Student: The target is a PatG domain-containing protein from Streptomycetaceae.

Target sequence: MTDDQLPNDPGSGPPPYVYALGRIDFRFPSTGVEKEFAQTIGRTRTANLTDRQALCEILAKPENRYLVRELTFVLTIRGTDTYILEPDDPRDFDLLADAVRPRPQPDDLDVVIGHRAACPTGGGCDGRALPVVRFSQIYSFDSDSLIGALEKPEDVSGEQFDAAAKELLARIMLVADNTGAAPEHRAINYLAVRCPSVYRRTFEAYRDESSLSSIEVRPSPVSQTRLVMNVVFAYTQRTTGVTDKHLFPVDATERYPYLQGSPQPYYDH

Starting minibinder sequence: HRAMSPEEAEERYIILVMMYQFLRQLLRALEASGGSDSEEIEAIRRAIEKLEAMLESGDFPPFFKVRNRDSRERRRR

Here is the predicted structure of the unmutated complex.
């Protein structure tokens, strides 16, 4: 056993950092709050809008902004409420309201960067004890916006380009238990949203008739003071079965992970 | 002639993040060693504050140009 595993010692380690991919949404903390919103929607309803769209429209008006504070905001990961979200700066509650989309789409994504705070007993939505993340940054986008910002290689069709990028992003999102709390997860989530090179490598593999076959993450032994994650992407050629691997070293020691060195070919021992 | 490539933009961001986070780690180590009144500690604190402001200013957005303060802007139409 190690002292690192004993939560009774609040100064024994860094804050539990979170770098999470999911969708920001809201919940009503009580049936009383839910009824209050339902009445407001009923008085102001627009025949062309769903209840969600009407709520988003109501919250956008300055006279209704106080209602934002009555909602509980969550990050859902793969359909599961995972974190309660609170901003470090109280003025950033409006960013949460703005991140909730009136017409959600399957490829909508939100990034939440912060740290997990202690969840008081019984705190959270409707008495559920969800961890609270105090965020310093959120980013909202969709996969088309991310792909549109990448440089498409010559002679790659737009369909091929889109498919490769969406597959990489989906594979990262589907890594088991990826709540963005473990350093392995923070590293791959960082690569998904801030590393154009991982997309370029994947396009090059697809051009060579290879496809992404695995993502593996292991701690690197290169530093005693930094937590470097070796993220290894394997690409297997469809006709030969030959697998080429590429390593992306990510320093995930603190709140903001970063690519620690140039990506390089990786060879198994 | 050309706008900065996504890779160039991310390289600048990485340098800023490295400087900010290494200085924070250095500050923690110096404070733990008992050097509480050093002019060096105060200079490091001010450098950290400046770097933090740069990270939060939106001058170094992600390559898809999403800012943490304005999540309503979609990059389409």
């Amino acid at each position: 056993m190690t002292d690192d595993q004993l939560p009774n010692d609040p100064g024994s380690g860094p804050p539990p950092y979170v770098y999470a991919l999911g969708r920001i949404d809201f919940r009503f903390p009580s049936t009383g709050v839910e009824k209050e919103f339902a009445q407001t929607i009923g008085r102001t309803r627009t025949a062309n809008l769903t209840d969600r769209q009407a709520l988003c429209e109501i919250l956008a008006k300055p006279e209704n902004r106080y209602l934002v504070r009555e909602l509980t905001f969550v990050l859902t990961i793969r359909g599961t409420d995972t974190y309660i979200l609170e901003p470090d700066d109280p003025r950033d509650f409006d960013l949460l309201a703005d991140a909730v989309r009136p017409r959600p789409q399957p490829d909508d994504l939100d990034v939440v960067i912060g740290h997990r705070a202690a969840c008081p007993t019984g705190g959270g939505c409707d008495g559920r004890a969800l961890p609270v993340v105090r965020f310093s940054q959120i980013y909202s986008f969709d996969s088309d916006s991310l792909i549109g910002a990448l440089e498409k290689p010559e002679d790659v069709s737009g369909e091929q380009f889109d498919a490769a990028a969406k597959e990489l992003l989906a594979r990262i999102m589907l890594v088991a238990d990826n709540t963005g709390a473990a350093p392995e997860h923070r590293a791959i989530n960082y690569l998904a949203v801030r590393c154009p090179s991982v997309y370029r490598r994947t396009f090059e593999a697809y051009r060579d008739e290879s496809s992404l076959s695995s993502i593996e993450v292991r701690p690197s032994p290169v530093s005693q003071t930094r937590l470097v994650m070796n993220v290894v992407f394997a690409y297997t050629q469809r006709t030969t079965g030959v697998t080429d691997k590429h390593l992306f070293p990510v320093d995930a020691t603190e709140r903001y992970p970063y690519l620690q060195g140039s990506p390089q070919p990786y060879y198994d021992h | 002639h050309r706008a900065m490539s996504p890779e160039e933009a991310e390289e600048r961001y990485i340098i800023l993040v490295m400087m900010y986070q290494f200085l924070r780690q250095l500050l923690r180590a110096l404070e733990a060693s008992g050097g509480s009144d050093s002019e060096e500690i105060e200079a490091i604190r001010r450098a950290i504050e400046k770097l933090e402001a740069m990270l939060e200013s939106g001058d170094f957005p992600p390559f898809f140009k999403v800012r943490n303060r304005d999540s309503r802007e979609r990059r389409r139409r």

Tutor: Every structure and effect described here comes from comparing computer predictions of the complex, and none has been measured.

Student: What does p.Tyr13Ala, in the binder's first helix, do?

Tutor: The modelled interface deteriorates sharply. Binder Tyr13 lies against target Arg194, and with alanine there the complex can no longer be placed reliably. An aromatic ring offers a broad surface for an arginine to rest on, which a methyl group cannot supply. Losing that support may be the cause, but there is no trustworthy structure to check. The starting design remains the incumbent, the best design so far.

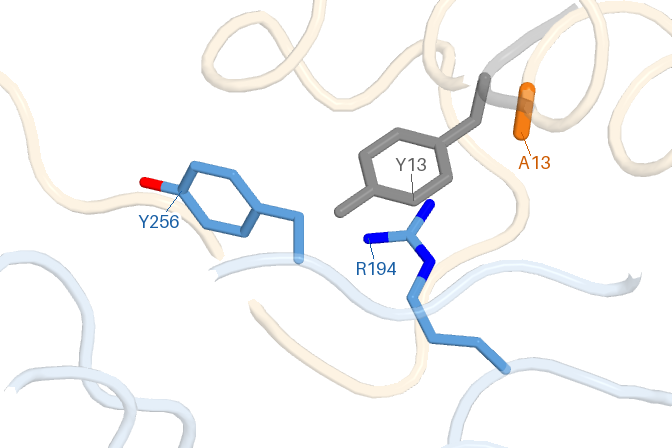
The p.Tyr13Ala variant is laid onto the earlier pose beside target Arg194 and Tyr256, with the old side chain gray, the new one orange and target residues blue. In every panel, a dashed line is a polar contact in that particular model; the text goes by what most predictions agree on, which may be fewer bonds.

Student: And p.Leu55Pro, in the second helix?

Tutor: This variant is expected to be a much weaker binder. Binder Leu55 nestles against target Tyr256, whereas the proline version has no dependable binding arrangement. Proline lacks the backbone NH that a helix uses for hydrogen bonding, so the change could both distort the helix and remove a hydrophobic contact. Leucine stays.

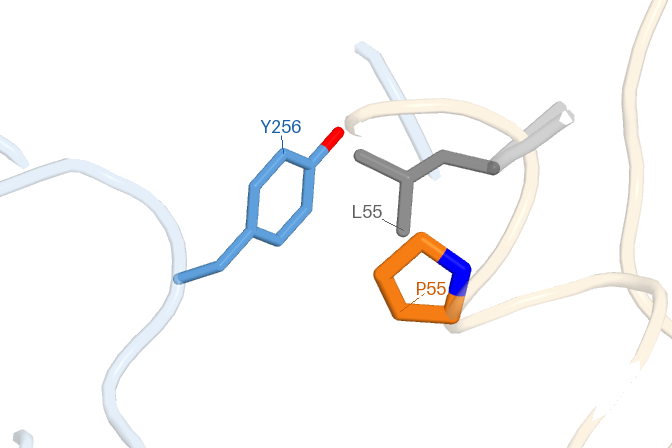
The p.Leu55Pro variant is laid onto the earlier pose beside target Tyr256.

Student: What about p.Phe64Gly, in the loop after that helix?

Tutor: It is expected to enhance affinity. Binder Phe64 sits against target Phe141, Leu146 and Val193, while glycine only grazes Phe141, Ser145, Leu146 and Ala149. Its neighbours make new contacts, though: binder Pro62 and Val66 reach target Phe141, and binder Arg67 meets target Asp142. Binder Pro6 and Phe63 lose touch with target Pro196 and Ala149, respectively.

A phenyl ring would ordinarily suit such a hydrophobic patch. My inference is that removing its bulk, or adding glycine's backbone freedom, lets the loop as a whole settle better. This variant becomes the incumbent.

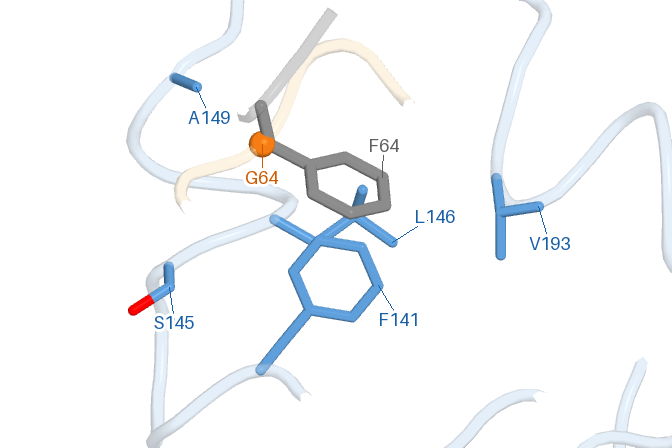
The p.Phe64Gly site is shown with target Phe141, Ser145, Leu146, Ala149 and Val193.

Student: How does p.Gln21Ser, in the first helix, compare with that?

Tutor: The modelled interaction gets stronger. Binder Gln21 touches target Glu254 and Tyr256 and hydrogen bonds to the Tyr256 backbone. Serine keeps the Glu254 contact but bonds instead to target Arg226, through both side chain and backbone.

Farther along the helix, binder Arg24 meets target Glu254, binder Gln25 bonds to the backbone of target Thr225, and binder Arg28 bonds to target Tyr17. The salt bridge from binder Glu7 to target Arg200 is lost. The shorter polar side chain probably lets this end of the helix engage a polar surface more fully. Ser21 joins Gly64 in the incumbent.

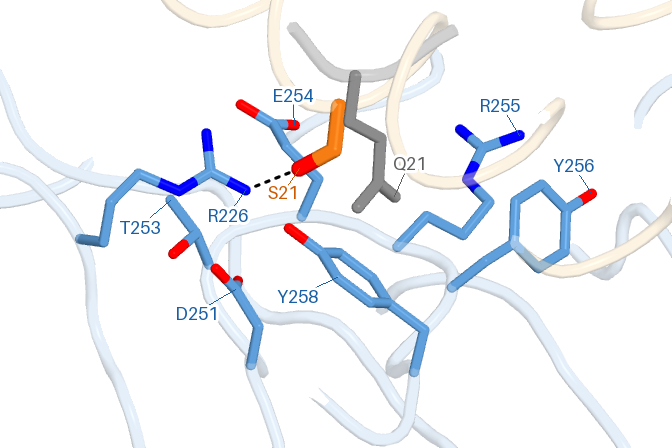
The p.Gln21Ser site is shown with target residues including Arg226, Glu254 and Tyr256.

Student: What happens with p.Gln25Ser, one turn along?

Tutor: Predicted affinity is about the same. Binder Gln25 bonds to target Arg226 and the Thr225 backbone. Serine gives up Thr225, keeps Arg226 and adds hydrogen bonds to target Glu254. Elsewhere, the bridge from binder Glu7 to target Arg200 returns, while that from binder Arg24 to target Glu254 disappears. These look like roughly even exchanges, and the incumbent keeps glutamine.

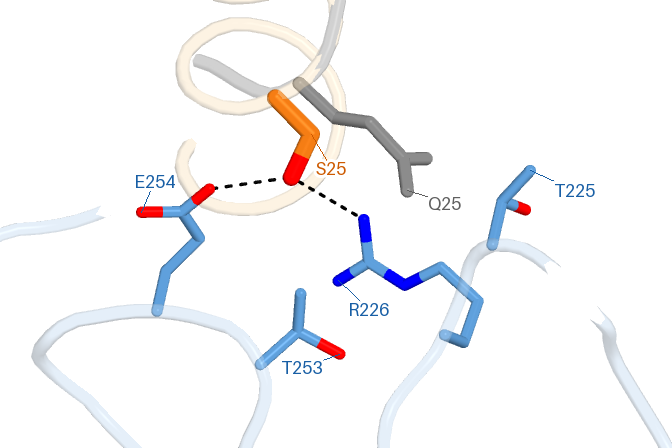
The p.Gln25Ser site is shown with target Thr225, Arg226, Thr253 and Glu254.

Student: Does p.Val66Ile, in the loop, make a difference?

Tutor: The modelled interface holds steady. Binder Val66 rests on target Tyr139 and Phe141. Isoleucine contacts only the latter, while binder Pro62 gains target Arg194 and binder Arg72 bonds to the backbone of target Ser136. Either branched hydrophobic side chain seems to suit this aromatic surface, with no benefit from the extra carbon. Valine is retained.

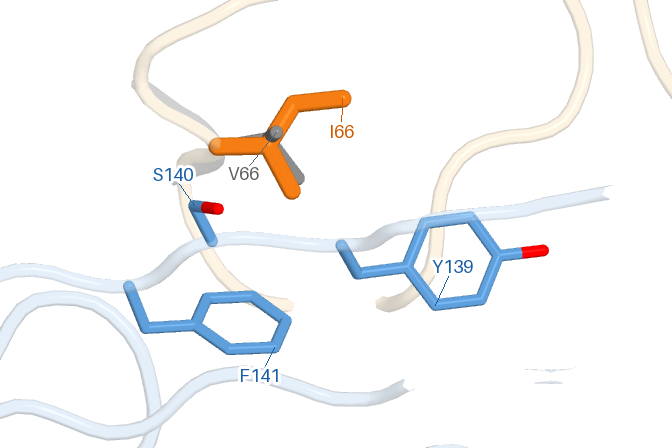
The p.Val66Ile site is shown with target Tyr139, Ser140 and Phe141.

Student: And p.Arg72Ala, in the third helix?

Tutor: This is expected to bind about as well as the incumbent. Binder Arg72 leans on target Leu95, which alanine scarcely reaches. Leucine offers no partner for arginine's charge, and the contact apparently contributes little. The change is not carried forward.

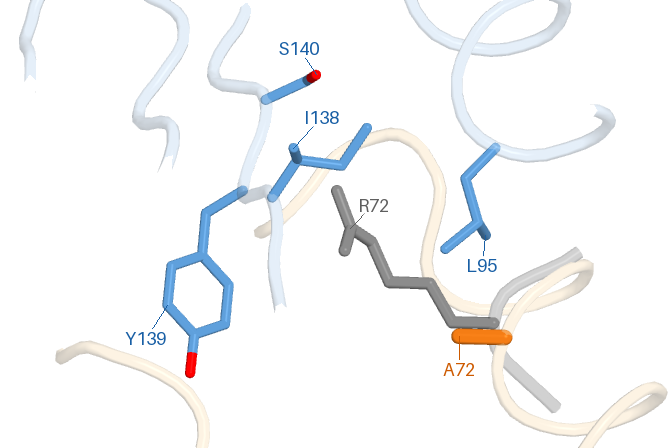
The p.Arg72Ala site is shown with target Leu95, Ile138, Tyr139 and Ser140.

Student: What comes of p.Arg24Lys, in the first helix?

Tutor: The modelled interaction is essentially unchanged. Binder Arg24 forms a salt bridge with target Glu254. Lysine still touches that residue, but loses the bridge and sits near the positive charge of target Arg255. Binder Glu56 also leaves target Gln137. The contacts alone would suggest a penalty, so perhaps this bridge is worth little, as is common for ion pairs exposed to water. Arg24 remains.

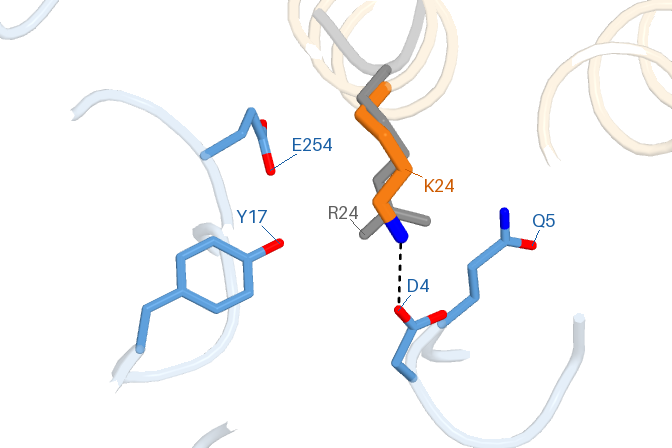
The p.Arg24Lys site is shown with target Asp4, Gln5, Tyr17 and Glu254.

Student: How about the same swap nearby, p.Arg28Lys?

Tutor: No real effect on affinity is expected. Binder Arg28 pairs with target Glu254 and hydrogen bonds to target Tyr17. Lysine preserves the salt bridge without the tyrosine bond, and binder Arg75 gains a bridge to target Asp89. Either positive residue appears to serve here, and the incumbent stands.

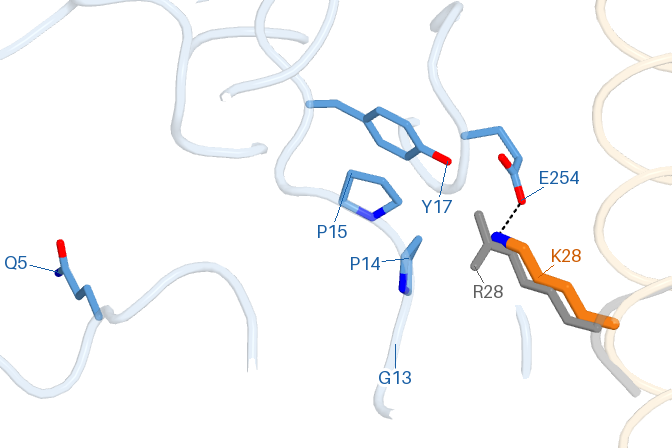
The p.Arg28Lys site is shown with target residues including Pro14, Tyr17 and Glu254.

Student: What does p.Phe63Tyr do in the loop?

Tutor: It is expected to reduce affinity. Binder Phe63 fits among target Leu146, Leu150, Val193, Arg194, Pro196 and Tyr199. Tyrosine loses Leu150 and Tyr199 and picks up target Phe141 and Ala149 as the binder shifts position. The backbone bond from binder Pro61 to target Arg194 goes, and binder Lys65 trades its backbone bond with target Ser145 for one with Ser140.

The likely explanation is that this largely nonpolar pocket accommodates a hydroxyl poorly, since the group needs both space and a hydrogen-bonding partner. Phenylalanine stays.

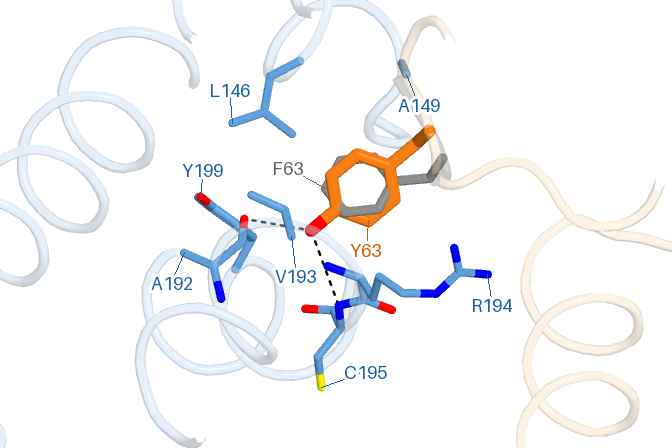
The p.Phe63Tyr site is shown with target residues including Leu146, Val193, Arg194 and Tyr199.

Student: And p.Arg67Pro, farther along the loop?

Tutor: The modelled interface improves. Binder Arg67 forms a salt bridge with target Asp142 and hydrogen bonds to the backbones of target Asp98, Ala99 and Ser140, but also lies near the like-charged target Arg101. Proline merely brushes target Ser140 and Phe141. The binder repositions, bringing its Pro6 against target Glu151 and its Glu7 against target Pro196, with the bridge to target Arg200 restored. Binder Lys65 loses its backbone bond to target Ser145.

Proline's own contacts cannot explain the gain. It may help by restricting the loop's shape, by removing the repulsion from target Arg101, or both. Pro67 enters the incumbent alongside Ser21 and Gly64.

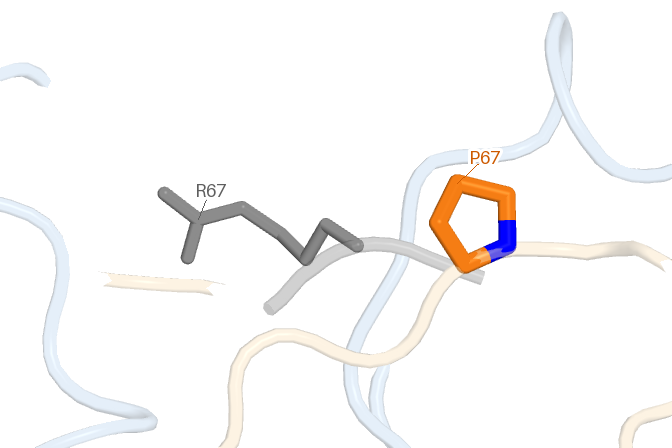
The p.Arg67Pro site is shown with the old binder laid onto the new pose and no target residue close enough to be drawn.

Student: What is the effect of p.Glu7Asp, early in the first helix?

Tutor: Expected binding strength stays level. Like glutamate, aspartate touches target Pro196, pairs with target Arg200 and sits near the negative target Glu151. Binder Ser21 gains a backbone bond to target Arg226, while binder Pro61 loses its bond to target Arg194. The shorter acid seems to do the same job, and Glu7 is kept.

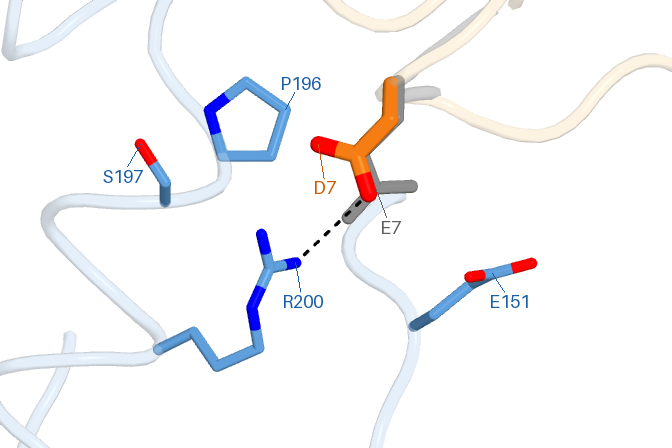
The p.Glu7Asp site is shown with target Glu151, Pro196, Ser197 and Arg200.

Student: And p.Val17Ala, midway along that helix?

Tutor: The modelled interaction is neither stronger nor weaker. Binder Val17 touches target Tyr256 and Tyr258, while alanine reaches only Tyr258. Binder Arg28 gains contact with target Pro14, and binder Pro61 again loses its bond to target Arg194. A small nonpolar group appears sufficient here. The incumbent retains valine.

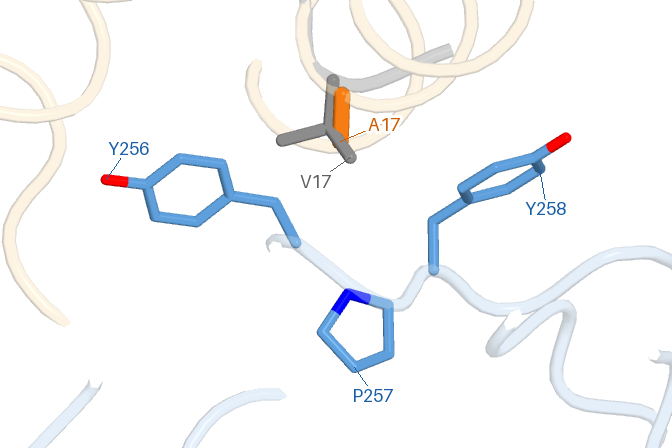
The p.Val17Ala site is shown with target Tyr256, Pro257 and Tyr258.

Student: How does p.Pro67Tyr fare in the loop?

Tutor: It is expected to be a weaker binder than the incumbent. Where binder Pro67 hardly meets target Ser140 and Phe141, tyrosine presses against both and makes a backbone hydrogen bond with Ser140. The binder moves, and its Glu52 and Glu56 form salt bridges with target Arg255. However, binder Pro6 and Glu7 draw away from target Glu151, and binder Lys65 leaves target Ala149.

Both arginine and tyrosine make more local contact than proline, yet fare worse. Tyrosine is uncharged, so repulsion cannot account for both results. That points toward loop shape as proline's contribution, and Pro67 stays.

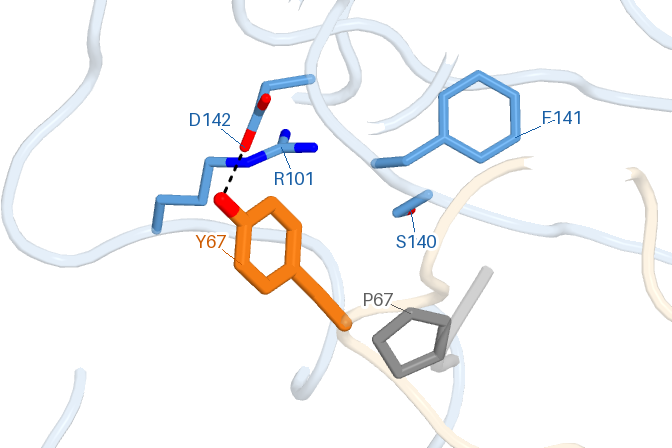
The p.Pro67Tyr site is shown with the old binder laid onto the new pose, near target Arg101, Ser140, Phe141 and Asp142.

Student: What about the adjacent p.Asn68Arg?

Tutor: The modelled interface is comparable to the incumbent's. Binder Asn68 lies against target Tyr139 and bonds to the backbone of target Ser140. Arginine loses the tyrosine contact but binds Ser140 through its own backbone, which needs no particular side chain. Binder Pro6 gains target Leu150, while binder Val66 loses target Phe141 and Ser145. Gains and losses seem to cancel, and asparagine remains.

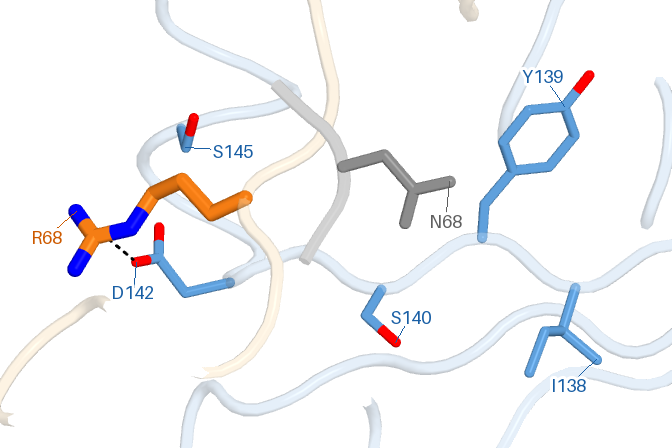
The p.Asn68Arg site is shown with target residues including Tyr139, Ser140 and Asp142.

Student: Which design is best overall?

Tutor: The one carrying p.Gln21Ser, p.Phe64Gly and p.Arg67Pro. It is expected to be a much stronger binder than the starting design, and its interface is predicted with confidence.

Final sequence: HRAMSPEEAEERYIILVMMYSFLRQLLRALEASGGSDSEEIEAIRRAIEKLEAMLESGDFPPFGKVPNRDSRERRRR

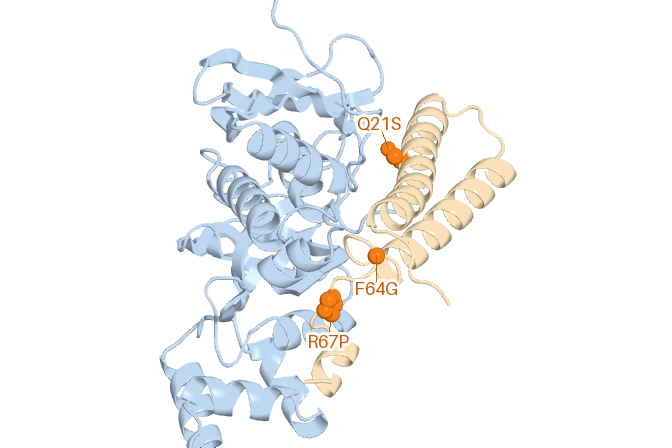
The whole final complex is shown with the target pale blue, the binder pale orange and the side chains that differ from the start as orange spheres.

Student: So what does this target want from a binder?

Tutor: The predictions favor aromatic and hydrophobic anchors: binder Tyr13 against target Arg194, binder Leu55 against target Tyr256, and binder Phe63 in the pocket lined by target Leu146, Leu150, Val193 and Tyr199. Binder Glu10 also pairs with target Arg194, and binder Ile14, Met18 and Tyr20 cover target Tyr258 and Tyr256, though no variant tests them.

Around those anchors, the models prefer a small polar residue at binder position 21, facing target Arg226, with glycine at 64 and proline at 67, probably to shape the loop. They tolerate either acid at 7, valine or alanine at 17, either positive residue at 24 and 28, and valine or isoleucine at 66. The changes tried at 25, 68 and 72 matter little.

They argue against stripping the ring from binder position 13, putting proline into the helix at 55, adding a hydroxyl at 63, or placing the bulky residues tried at 64 and 67. In these predictions, the fit of the whole binder counts for more than extra contacts from one side chain.